The binder in this story covers a mostly helical surface on a DNA-binding HxlR family transcriptional regulator from Catenuloplanes. One side of the site is a pair of short helical stretches joined by a loop. The other is the helix near the C-terminus, where valines give way to acidic side chains.

The target sequence: MTTQDAVDQLAASVFARHCTSRGILEDVAGKWGVLALAALNGGTYRFNALRRRVDGVSEKMLAQTLQALERDGLVRRDVQATIPPRVEYSLTPFGATVAGKVVELVELIQDEVDRRNVG

The starting binder, an antibody Fv: VH: EVQLVESGGGLVQPDGSLRLSCAVSGYSDIYKFSMNWIRQTPGKGLEWVASVNPKGSTYYNPSVKGRITISRDGSKNTFYLQMNSLRAEDTAVYYCAKIKVILVFKFLNVWGQGTLVTVSS VL: DIQLTQSPSSLSASVGDRVTITCRASKSGSGGIPILINWYQQKPGRAPKLLIYATKNLKSGVPSRFSGSGSGTDFTLTISSLQPEDFATYYCQQLEGDVATFGQGTKVEIK

Structure prediction before any mutation:
């Protein structure tokens, strides 16, 4: 791989349809990805607690979302060796960084919407 | 921007009654907000008193339950705190404050300037 | 009902010092839902101002020397380099549903 090829690959990664960076961005920016990451920004959840927190998500959609985020290295799934088994979800260090940016983006948008609702 | 202005504070005798008002400006539909009354005394800091949510459900600190009623009137863009059977420990600055929600996170975003209630001994 | 206990009740520090205030909740979150703590600054004669929401999220416009951390029942507000304008009282606060609870406050005085 040439130096220019490496630069081209890095510079275009989120705009290339099948690149890893775009896949992660799509999982993060999806409807349920944003909400799951935001909730987990607040701490560790069991699955059903997280589902109740993310209003309107189906069990299937949340499971698929968490699986994708885990695959992306943003979410950690911990299975406790108890009876019955207890599954907890939390953010990885990188996931916490991403979730923080998500919360900042939403705050910015909501602050602007609040400003527009004067009168 | 949303602004809150409290009024109705003053000097009142023990067992007296007082109605505080929290006038809302900068937004016209107060039924969409969760609003809170918080009071502050020099010795006890901030103490939550009461809240009303968009559905109209009300919640009260046990220390004031039965003596205090929160209400709202959308036609006047105003929240109220009716205070009855007042006692010396009710002497405080009373703030109204609005909850803001970012995603699933709640906090008190906009506060009024406060109104002083003094219950004479 | 949850109670929040702040420590210390007051402190004196010099400009440039790192200041740490703790907030302890009397019980953990229920139903697998974590406790979230908001932090407010209040200067004399003024209404409280939000600094940090949901334990660690810095409200826009708040200086980056403020940070929040914690989980479970133990939470911390940190000022990395104390400035003269940081003389104030700091409150932790929890909102569960429609019920709010405040810590008793921590007064920060500049030496």
């Amino acid at each position: 791989m040439t130096t220019q090829d490496a630069v081209d690959q890095l510079a275009a990664s989120v705009f290339a349809r099948h690149c890893t960076s775009r896949g992660i961005l799509e999982d993060v920016a999806g409807k349920w990805g944003v909400l799951a990451l935001a909730a987990l920004n607040g701490g560790t959840y069991r699955f059903n607690a997280l589902r109740r927190r993310v209003d309107g998500v189906s069990e299937k959609m949340l499971a698929q979302t968490l699986q994708a985020l885990e695959r992306d290295g943003l979410v950690r799934r911990d299975v406790q060796a108890t009876i019955p088994p207890r599954v907890e979800y939390s953010l990885t260090p990188f996931g916490a960084t991403v979730a923080g940016k998500v919360v900042e983006l939403v705050e910015l948008i909501q602050d602007e919407v609040d400003r527009r609702n004067v009168g | 921007e949303v602004q809150l202005v409290e009024s109705g504070g003053g000097l009142v005798q023990p067992d007296g009654s007082l109605r505080l008002s929290c006038a809302v400006s900068g937004y016209s539909d107060i039924y969409k907000f969760s609003m809170n009354w918080i009071r502050q005394t020099p010795g006890k800091g901030l103490e939550w008193v009461a809240s009303v949510n968009p559905k109209g459900s009300t919640y009260y600190n046990p220390s004031v339950k039965g003596r205090i009623t929160i209400s709202r009137d959308g036609s006047k863009n105003t929240f109220y705190l009716q205070m009855n059977s007042l006692r010396a420990e009710d002497t405080a600055v009373y703030y109204c404050a609005k909850i803001k929600v970012i995603l699933v996170f709640k906090f008190l975003n906009v506060w009024g300037q406060g109104t002083l209630v003094t219950v004479s001994s | 009902d949850i109670q929040l206990t702040q420590s210390p009740s007051s402190l004196s520090a010099s400009v440039g010092d790192r200041v740490t205030i703790t907030c302890r909740a009397s019980k953990s979150g229920s139903g697998g839902i974590p406790i979230l703590i908001n932090w407010y600054q209040q200067k004399p004669g003024r209404a409280p101002k939000l600094l940090i929401y949901a334990t660690k999220n810095l409200k826009s416009g708040v200086p980056s020397r403020f940070s929040g951390s914690g989980s479970g029942t133990d939470f911390t507000l940190t000022i990395s380099s104390l400035q003269p304008e940081d003389f104030a009282t700091y409150y932790c606060q929890q909102l569960e549903g429609d019920v709010a609870t405040f810590g008793q406050g921590t007064k920060v005085e500049i030496k």

All structures here are computed, and each outcome is a forecast of how binding changes, with nothing measured. Residues are numbered sequentially along each chain, without an antibody numbering scheme.

At the start, heavy-chain CDR-H3 lies against the target's A38, V103, V106 and Q110. Light-chain CDR-L1 covers the target loop from G42 to Y45, and CDR-L2 faces the target's N41, E107 and D111. A script picks the mutations, and each trial is compared with the best design so far, called the parent.

## Trial 1: CDR-H1 and CDR-L2

The predicted affinity conferred by heavy-chain S28Y and light-chain S60R exceeds that of the starting design. Heavy-chain S28 has no steady contact, while the tyrosine reaches the target's G119. Light-chain S60 hydrogen-bonds to the target's E107 and D111. Arginine keeps the backbone bond to E107, lies against E107 and L108, and forms a salt bridge with D111.

A long, positive side chain plausibly suits this acidic patch, but either mutation could be responsible. Both are carried forward.

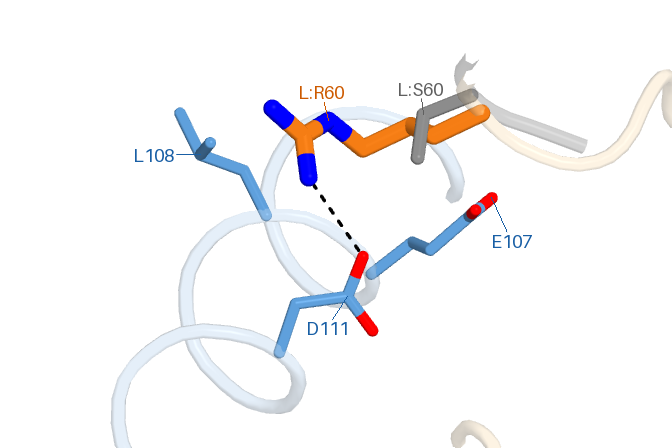
Light-chain S60R beside the target's E107, L108 and D111, with the old side chain in gray, the new one in orange and target residues in blue. Only one of the repeated predictions is pictured each time, with dashes for its possible hydrogen bonds; the discussion ignores those that don't recur across predictions.

## Trial 2: Light-chain 36, 56 and 58

The variant with light-chain L36F, K56P and L58F is predicted to bind the target far worse. Position 36 rests on the target's G42 as either residue, and position 58 only grazes the target's E107. The clearest local change is at 56, where lysine lies against the target's N41 and proline hardly reaches it.

Several CDR-H3 contacts shift too. Proline restricts the backbone and may distort CDR-L2, though the trial cannot single it out. The parent stays.

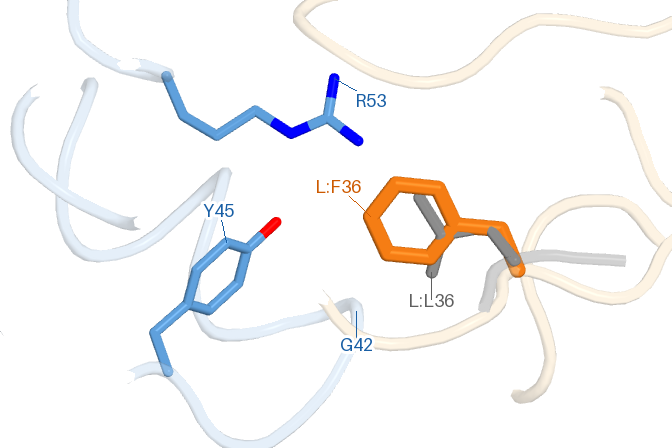
Light-chain L36F with the target's G42, Y45 and R53.

## Trial 3: Heavy-chain 102

Were the binder to take on heavy-chain I102L, the computed result would be an improvement in binding. Both isomers sit against the target's V106 and E107, so the difference shows in their neighbors. Heavy-chain L103 now reaches the target's V34 and L35, and heavy-chain K100 settles against the target's Q110.

Leucine branches farther from the backbone than isoleucine, which may let the loop seat more snugly. I102L joins the parent.

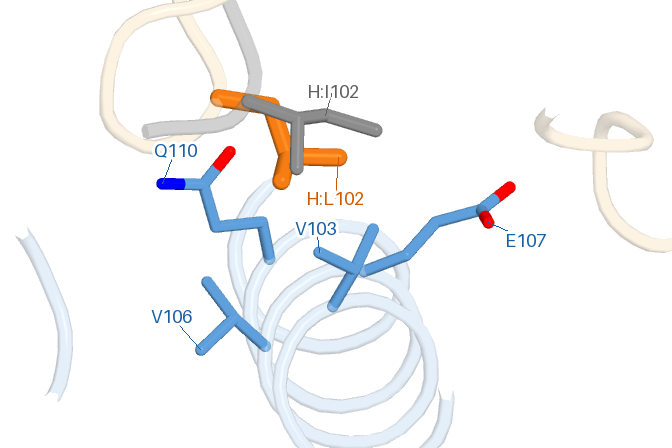
Heavy-chain I102L among the target's V103, V106, E107 and Q110.

## Trial 4: CDR-H3 and CDR-L1

With heavy-chain F105S and light-chain G32A, modelled affinity falls far below the parent's. The phenylalanine sits against the target's A38 and V103, whereas serine makes no lasting contact. Heavy-chain L103 also lets go of the target's V34 and L35. Light-chain A32 picks up the target's R46, where glycine only skimmed the nearby surface.

Stripping a ring from a hydrophobic patch is the likelier cause, although losing a flexible glycine could also matter. Neither mutation is kept.

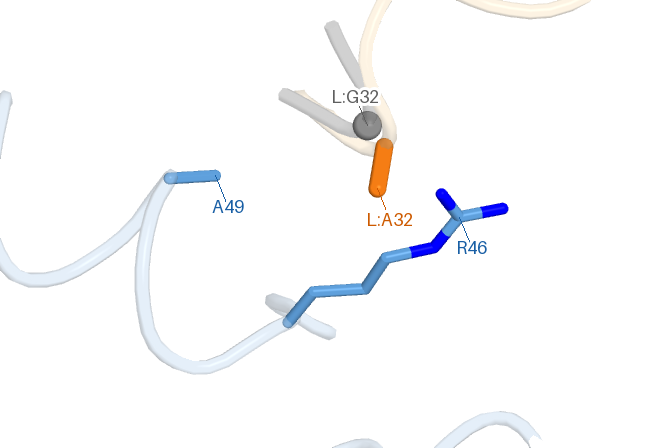
Light-chain G32A near the target's R46 and A49.

## Trial 5: Heavy-chain 102 and light-chain 34

The heavy-chain L102S, light-chain P34T variant is expected to bind much more weakly. Serine trades leucine's contact with the target's V106 and E107 for a hydrogen bond to the target's Q110. Threonine keeps proline's contact with the target's Y45, loses G43 and adds a backbone hydrogen bond to the target's R53.

The new polar bonds apparently cannot repay the lost nonpolar contact, or perhaps the lost stiffness of proline. The parent is unchanged.

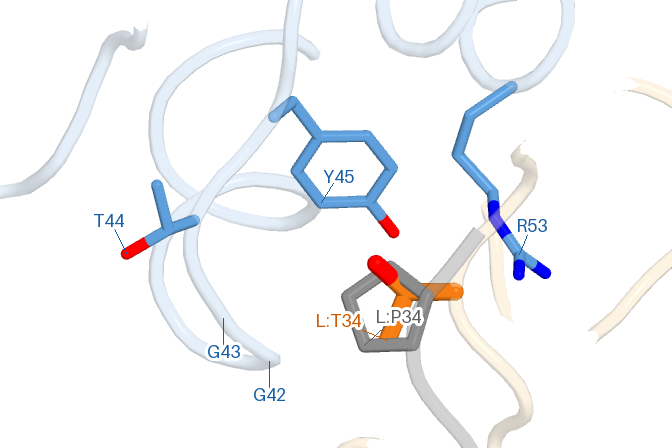
Light-chain P34T with the target's G42, G43, T44, Y45 and R53.

## Trial 6: Light-chain 53 and 56

Adopting light-chain Y53R and K56N would bring a large predicted loss of binding. Y53, a framework residue, lies against the target's V103 and E107 and hydrogen-bonds to E107. Arginine offers only a salt bridge to that glutamate. The shorter asparagine at 56 gives up lysine's contact and hydrogen bond with the target's N41.

Heavy-chain K100 also loses its salt bridge to the target's D114. Matching a charge seems insufficient when so much close contact goes with it, and both mutations are dropped.

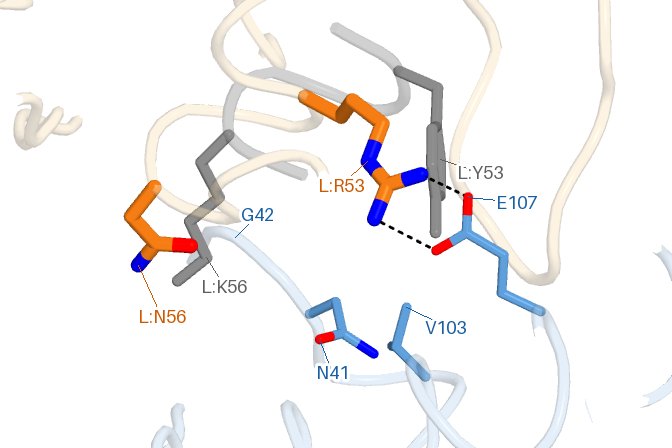
Light-chain Y53R and K56N facing the target's N41, G42, V103 and E107.

## Trial 7: Light-chain 57

Light-chain N57F lifts the computed affinity above the parent's. In the parent, the asparagine only brushes the target's N41 and V103, while phenylalanine presses against both. Nearby, light-chain K56 gains a hydrogen bond to the side chain of the target's N41.

The ring probably fills space beside a hydrophobic valine that a small amide leaves open. N57F is carried forward.

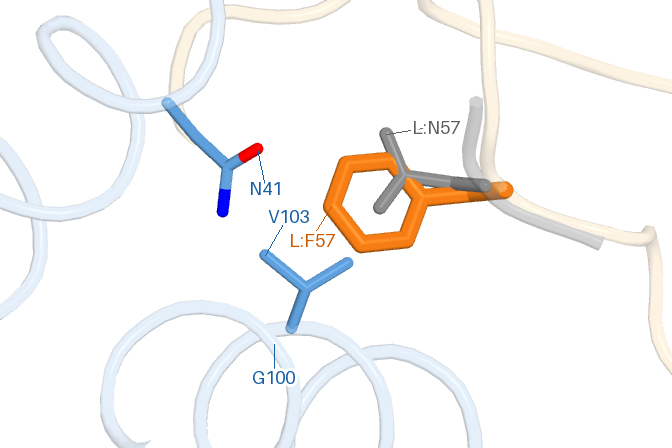
Light-chain N57F against the target's N41, G100 and V103.

## Trial 8: Mutations in three loops

The variant carrying heavy-chain N109D with light-chain G31L and R60S is modelled to bind worse. Heavy-chain N109 has no steady contact, and aspartate puts a negative charge near the target's D114. Light-chain L31 keeps glycine's backbone bond to the target's R52 and adds side-chain contact there.

Serine at light-chain 60 exchanges the salt bridge to the target's D111 for a hydrogen bond and no longer touches the target's L108. Charge repulsion and the lost arginine are both reasonable suspects. None of the three is kept.

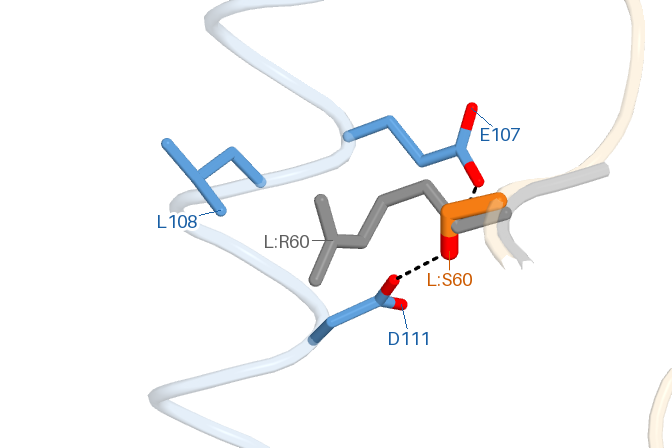
Light-chain R60S beside the target's E107, L108 and D111.

## Trial 9: Light-chain 60

Putting light-chain R60L into the parent would leave predicted binding about the same. Leucine keeps the backbone bond to the target's E107 and rests against D111, with no salt bridge. It also removes a positive charge from the vicinity of the target's R115.

Arginine's attraction may be partly offset by that repulsion, or a sizable side chain may simply be enough here. The parent retains R60.

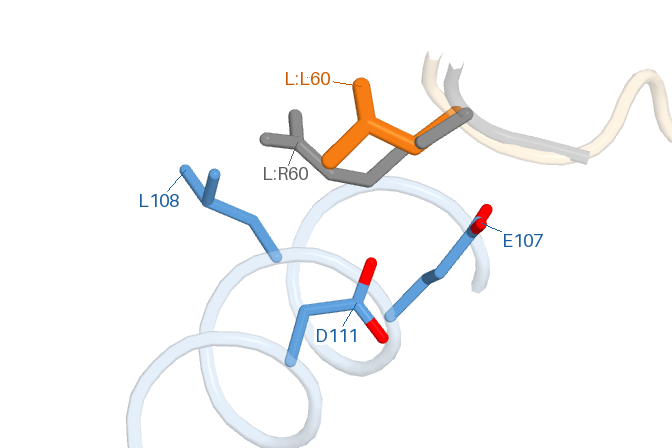
Light-chain R60L with the target's E107, L108 and D111.

## Trial 10: Heavy-chain 27

The affinity computed for heavy-chain Y27F roughly equals the parent's. Tyrosine only grazes the target's N117 and G119, and phenylalanine makes closer contact with G119. The hydroxyl appears to matter little at this edge of the site, and the parent stays as it is.

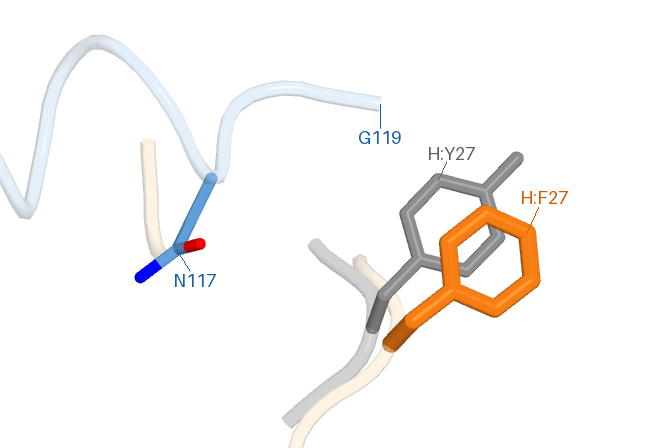
Heavy-chain Y27F near the target's N117 and G119.

## Trial 11: Heavy-chain 100

The heavy-chain K100A variant is predicted to bind about as well as the parent. Lysine lies against the target's Q110 and forms a salt bridge with D114, and alanine does neither.

Salt bridges can be worth little overall, because both charges must shed water to pair up, and that may be the case here. K100A is not taken forward.

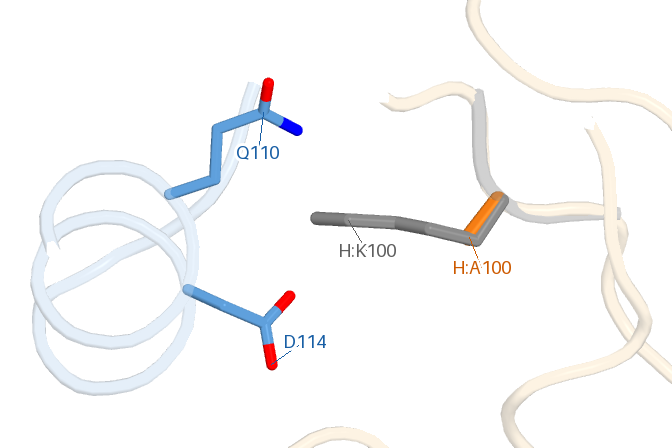
Heavy-chain K100A with the target's Q110 and D114.

## Trial 12: Heavy-chain 101 and light-chain 57

If the binder took on heavy-chain V101W and light-chain F57Y, modelled binding would weaken. Heavy-chain 101 bonds to the target's Q110 through its backbone either way, so tryptophan adds bulk without new contact. Tyrosine at light-chain 57 stays on the target's V103 but leaves N41.

The larger ring or the added hydroxyl may fit poorly, but the contacts do not settle which. Both are discarded.

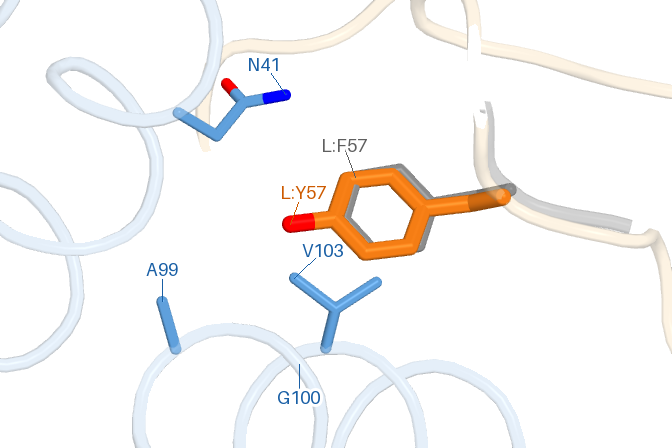
Light-chain F57Y among the target's N41, A99, G100 and V103.

## Trial 13: Heavy-chain 102

Predicted affinity with heavy-chain L102Y trails that of the parent. Tyrosine keeps leucine's contacts with the target's V106, E107 and Q110, and adds hydrogen bonds to the target backbone at V103 and E107. However, heavy-chain V101 loses its backbone bond to the target's Q110, and heavy-chain L103 loses the target's V34.

The ring may push the loop out of the seat that leucine allows. L102 stays.

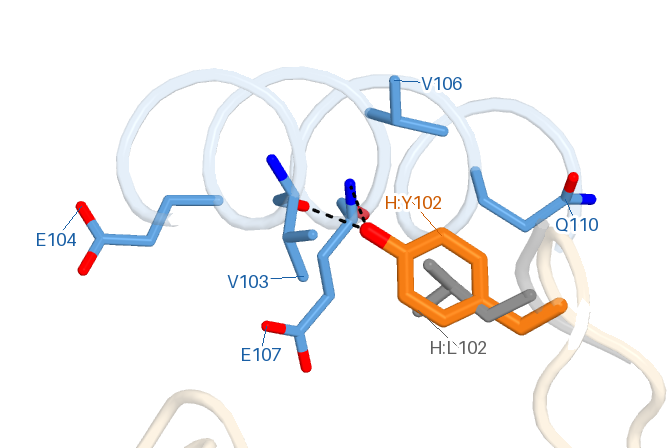
Heavy-chain L102Y with the target's V103, E104, V106, E107 and Q110.

## Trial 14: Heavy-chain 27, 100 and 105

The variant combining heavy-chain Y27F, K100R and F105Y is expected to bind the target better. F27 again meets the target's G119. Arginine keeps lysine's contacts with the target's Q110 and D114 and extends the salt bridging to D111. Y105 preserves the ring's position on the target's A38 and V103, and its hydroxyl can account for a new hydrogen bond to the backbone of A38.

Y27F made little difference alone, which points toward the CDR-H3 mutations without separating them. All three enter the parent.

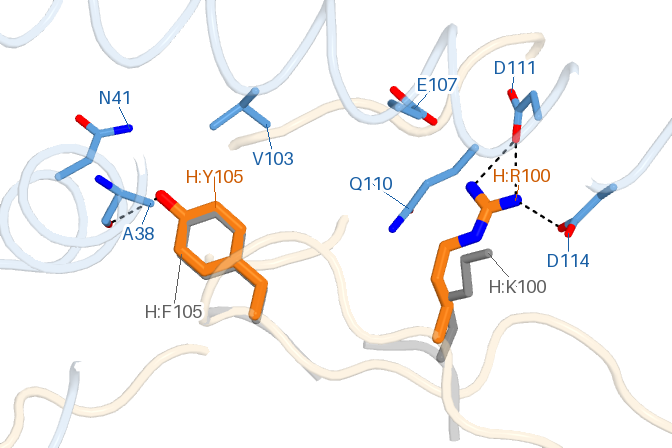
Heavy-chain K100R and F105Y with the target's A38, N41, V103, E107, Q110, D111 and D114.

## Trial 15: Light-chain 58

Introducing light-chain L58Y would cost the binder some predicted affinity. Leucine and tyrosine both scarcely reach the target's E107, so direct contacts do not explain the result. The effect may be indirect: light-chain K56 loses its bond to the backbone of the target's N41, and heavy-chain F27 and Y28 slip off the target's C-terminal end. The parent keeps L58.

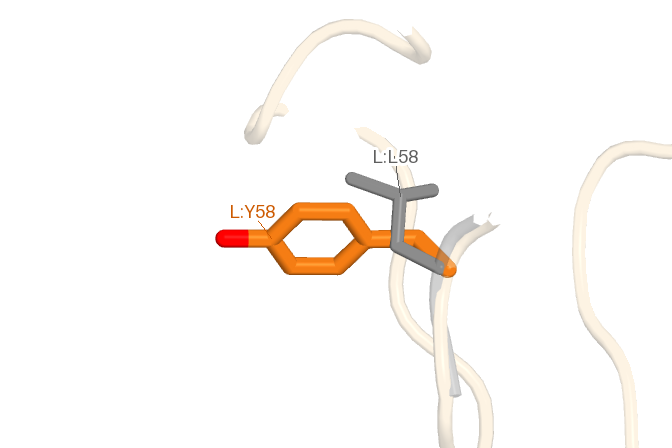
Light-chain L58Y, with no target residue close enough to be drawn.

## Trial 16: Light-chain 33

Light-chain I33N gives a lower computed affinity than the parent. Isoleucine lies against the target's Y45 and R53, while asparagine touches only Y45. An aromatic ring and the aliphatic stem of an arginine probably suit a nonpolar partner better than an amide. I33 is retained.

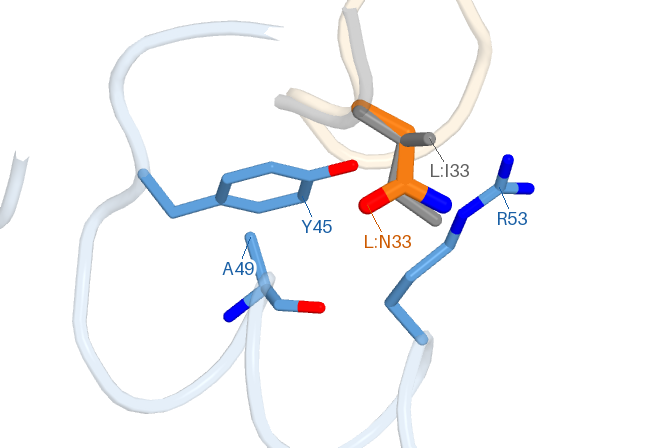
Light-chain I33N beside the target's Y45, A49 and R53.

## The resulting design

The best design overall comes from trial 14. It carries heavy-chain Y27F, S28Y, K100R, I102L and F105Y, with light-chain N57F and S60R. It is predicted to bind far better than the starting antibody, and its interface is modelled with confidence.

Its sequence: VH: EVQLVESGGGLVQPDGSLRLSCAVSGFYDIYKFSMNWIRQTPGKGLEWVASVNPKGSTYYNPSVKGRITISRDGSKNTFYLQMNSLRAEDTAVYYCAKIRVLLVYKFLNVWGQGTLVTVSS VL: DIQLTQSPSSLSASVGDRVTITCRASKSGSGGIPILINWYQQKPGRAPKLLIYATKFLKRGVPSRFSGSGSGTDFTLTISSLQPEDFATYYCQQLEGDVATFGQGTKVEIK

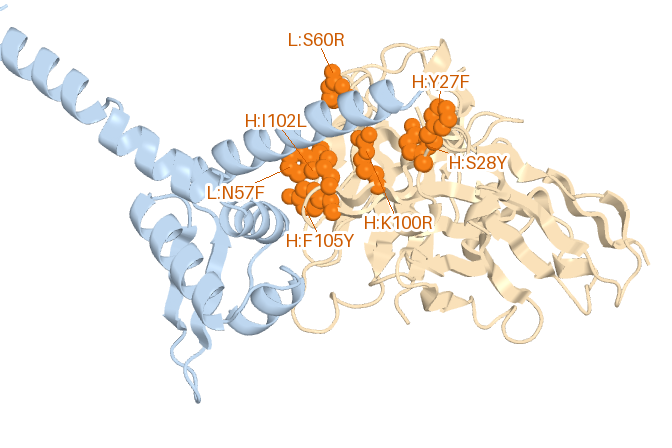
The whole final complex, with the target in pale blue, the binder in pale orange and the side chains that differ from the start as orange spheres.

## What this target wants

Above all, the predictions favor well-fitted hydrophobic contact around the target's A38, V103 and V106. The clearest single-mutation evidence supports leucine at heavy-chain 102 and phenylalanine at light-chain 57. Heavy-chain L103, an aromatic ring at heavy-chain 105 and light-chain Y53 complete this core, though L103 is never varied and the other two change only alongside further mutations. Across the site, the models prefer nonpolar light-chain I33 against the target's Y45 and R53, and designs that keep light-chain P34 and K56 by the target loop.

Facing the target's D111 and D114, the best design has arginines at heavy-chain 100 and light-chain 60. Their charge looks secondary, since K100A and R60L each leave predicted binding about level.

The predictions argue against small polar residues in place of nonpolar contacts, and against tyrosine at heavy-chain 102 or light-chain 58. More tentatively, they disfavor proline at light-chain 56 and an acid near the target's D114. On this surface, a new hydrogen bond looks most promising when the packing around it stays intact.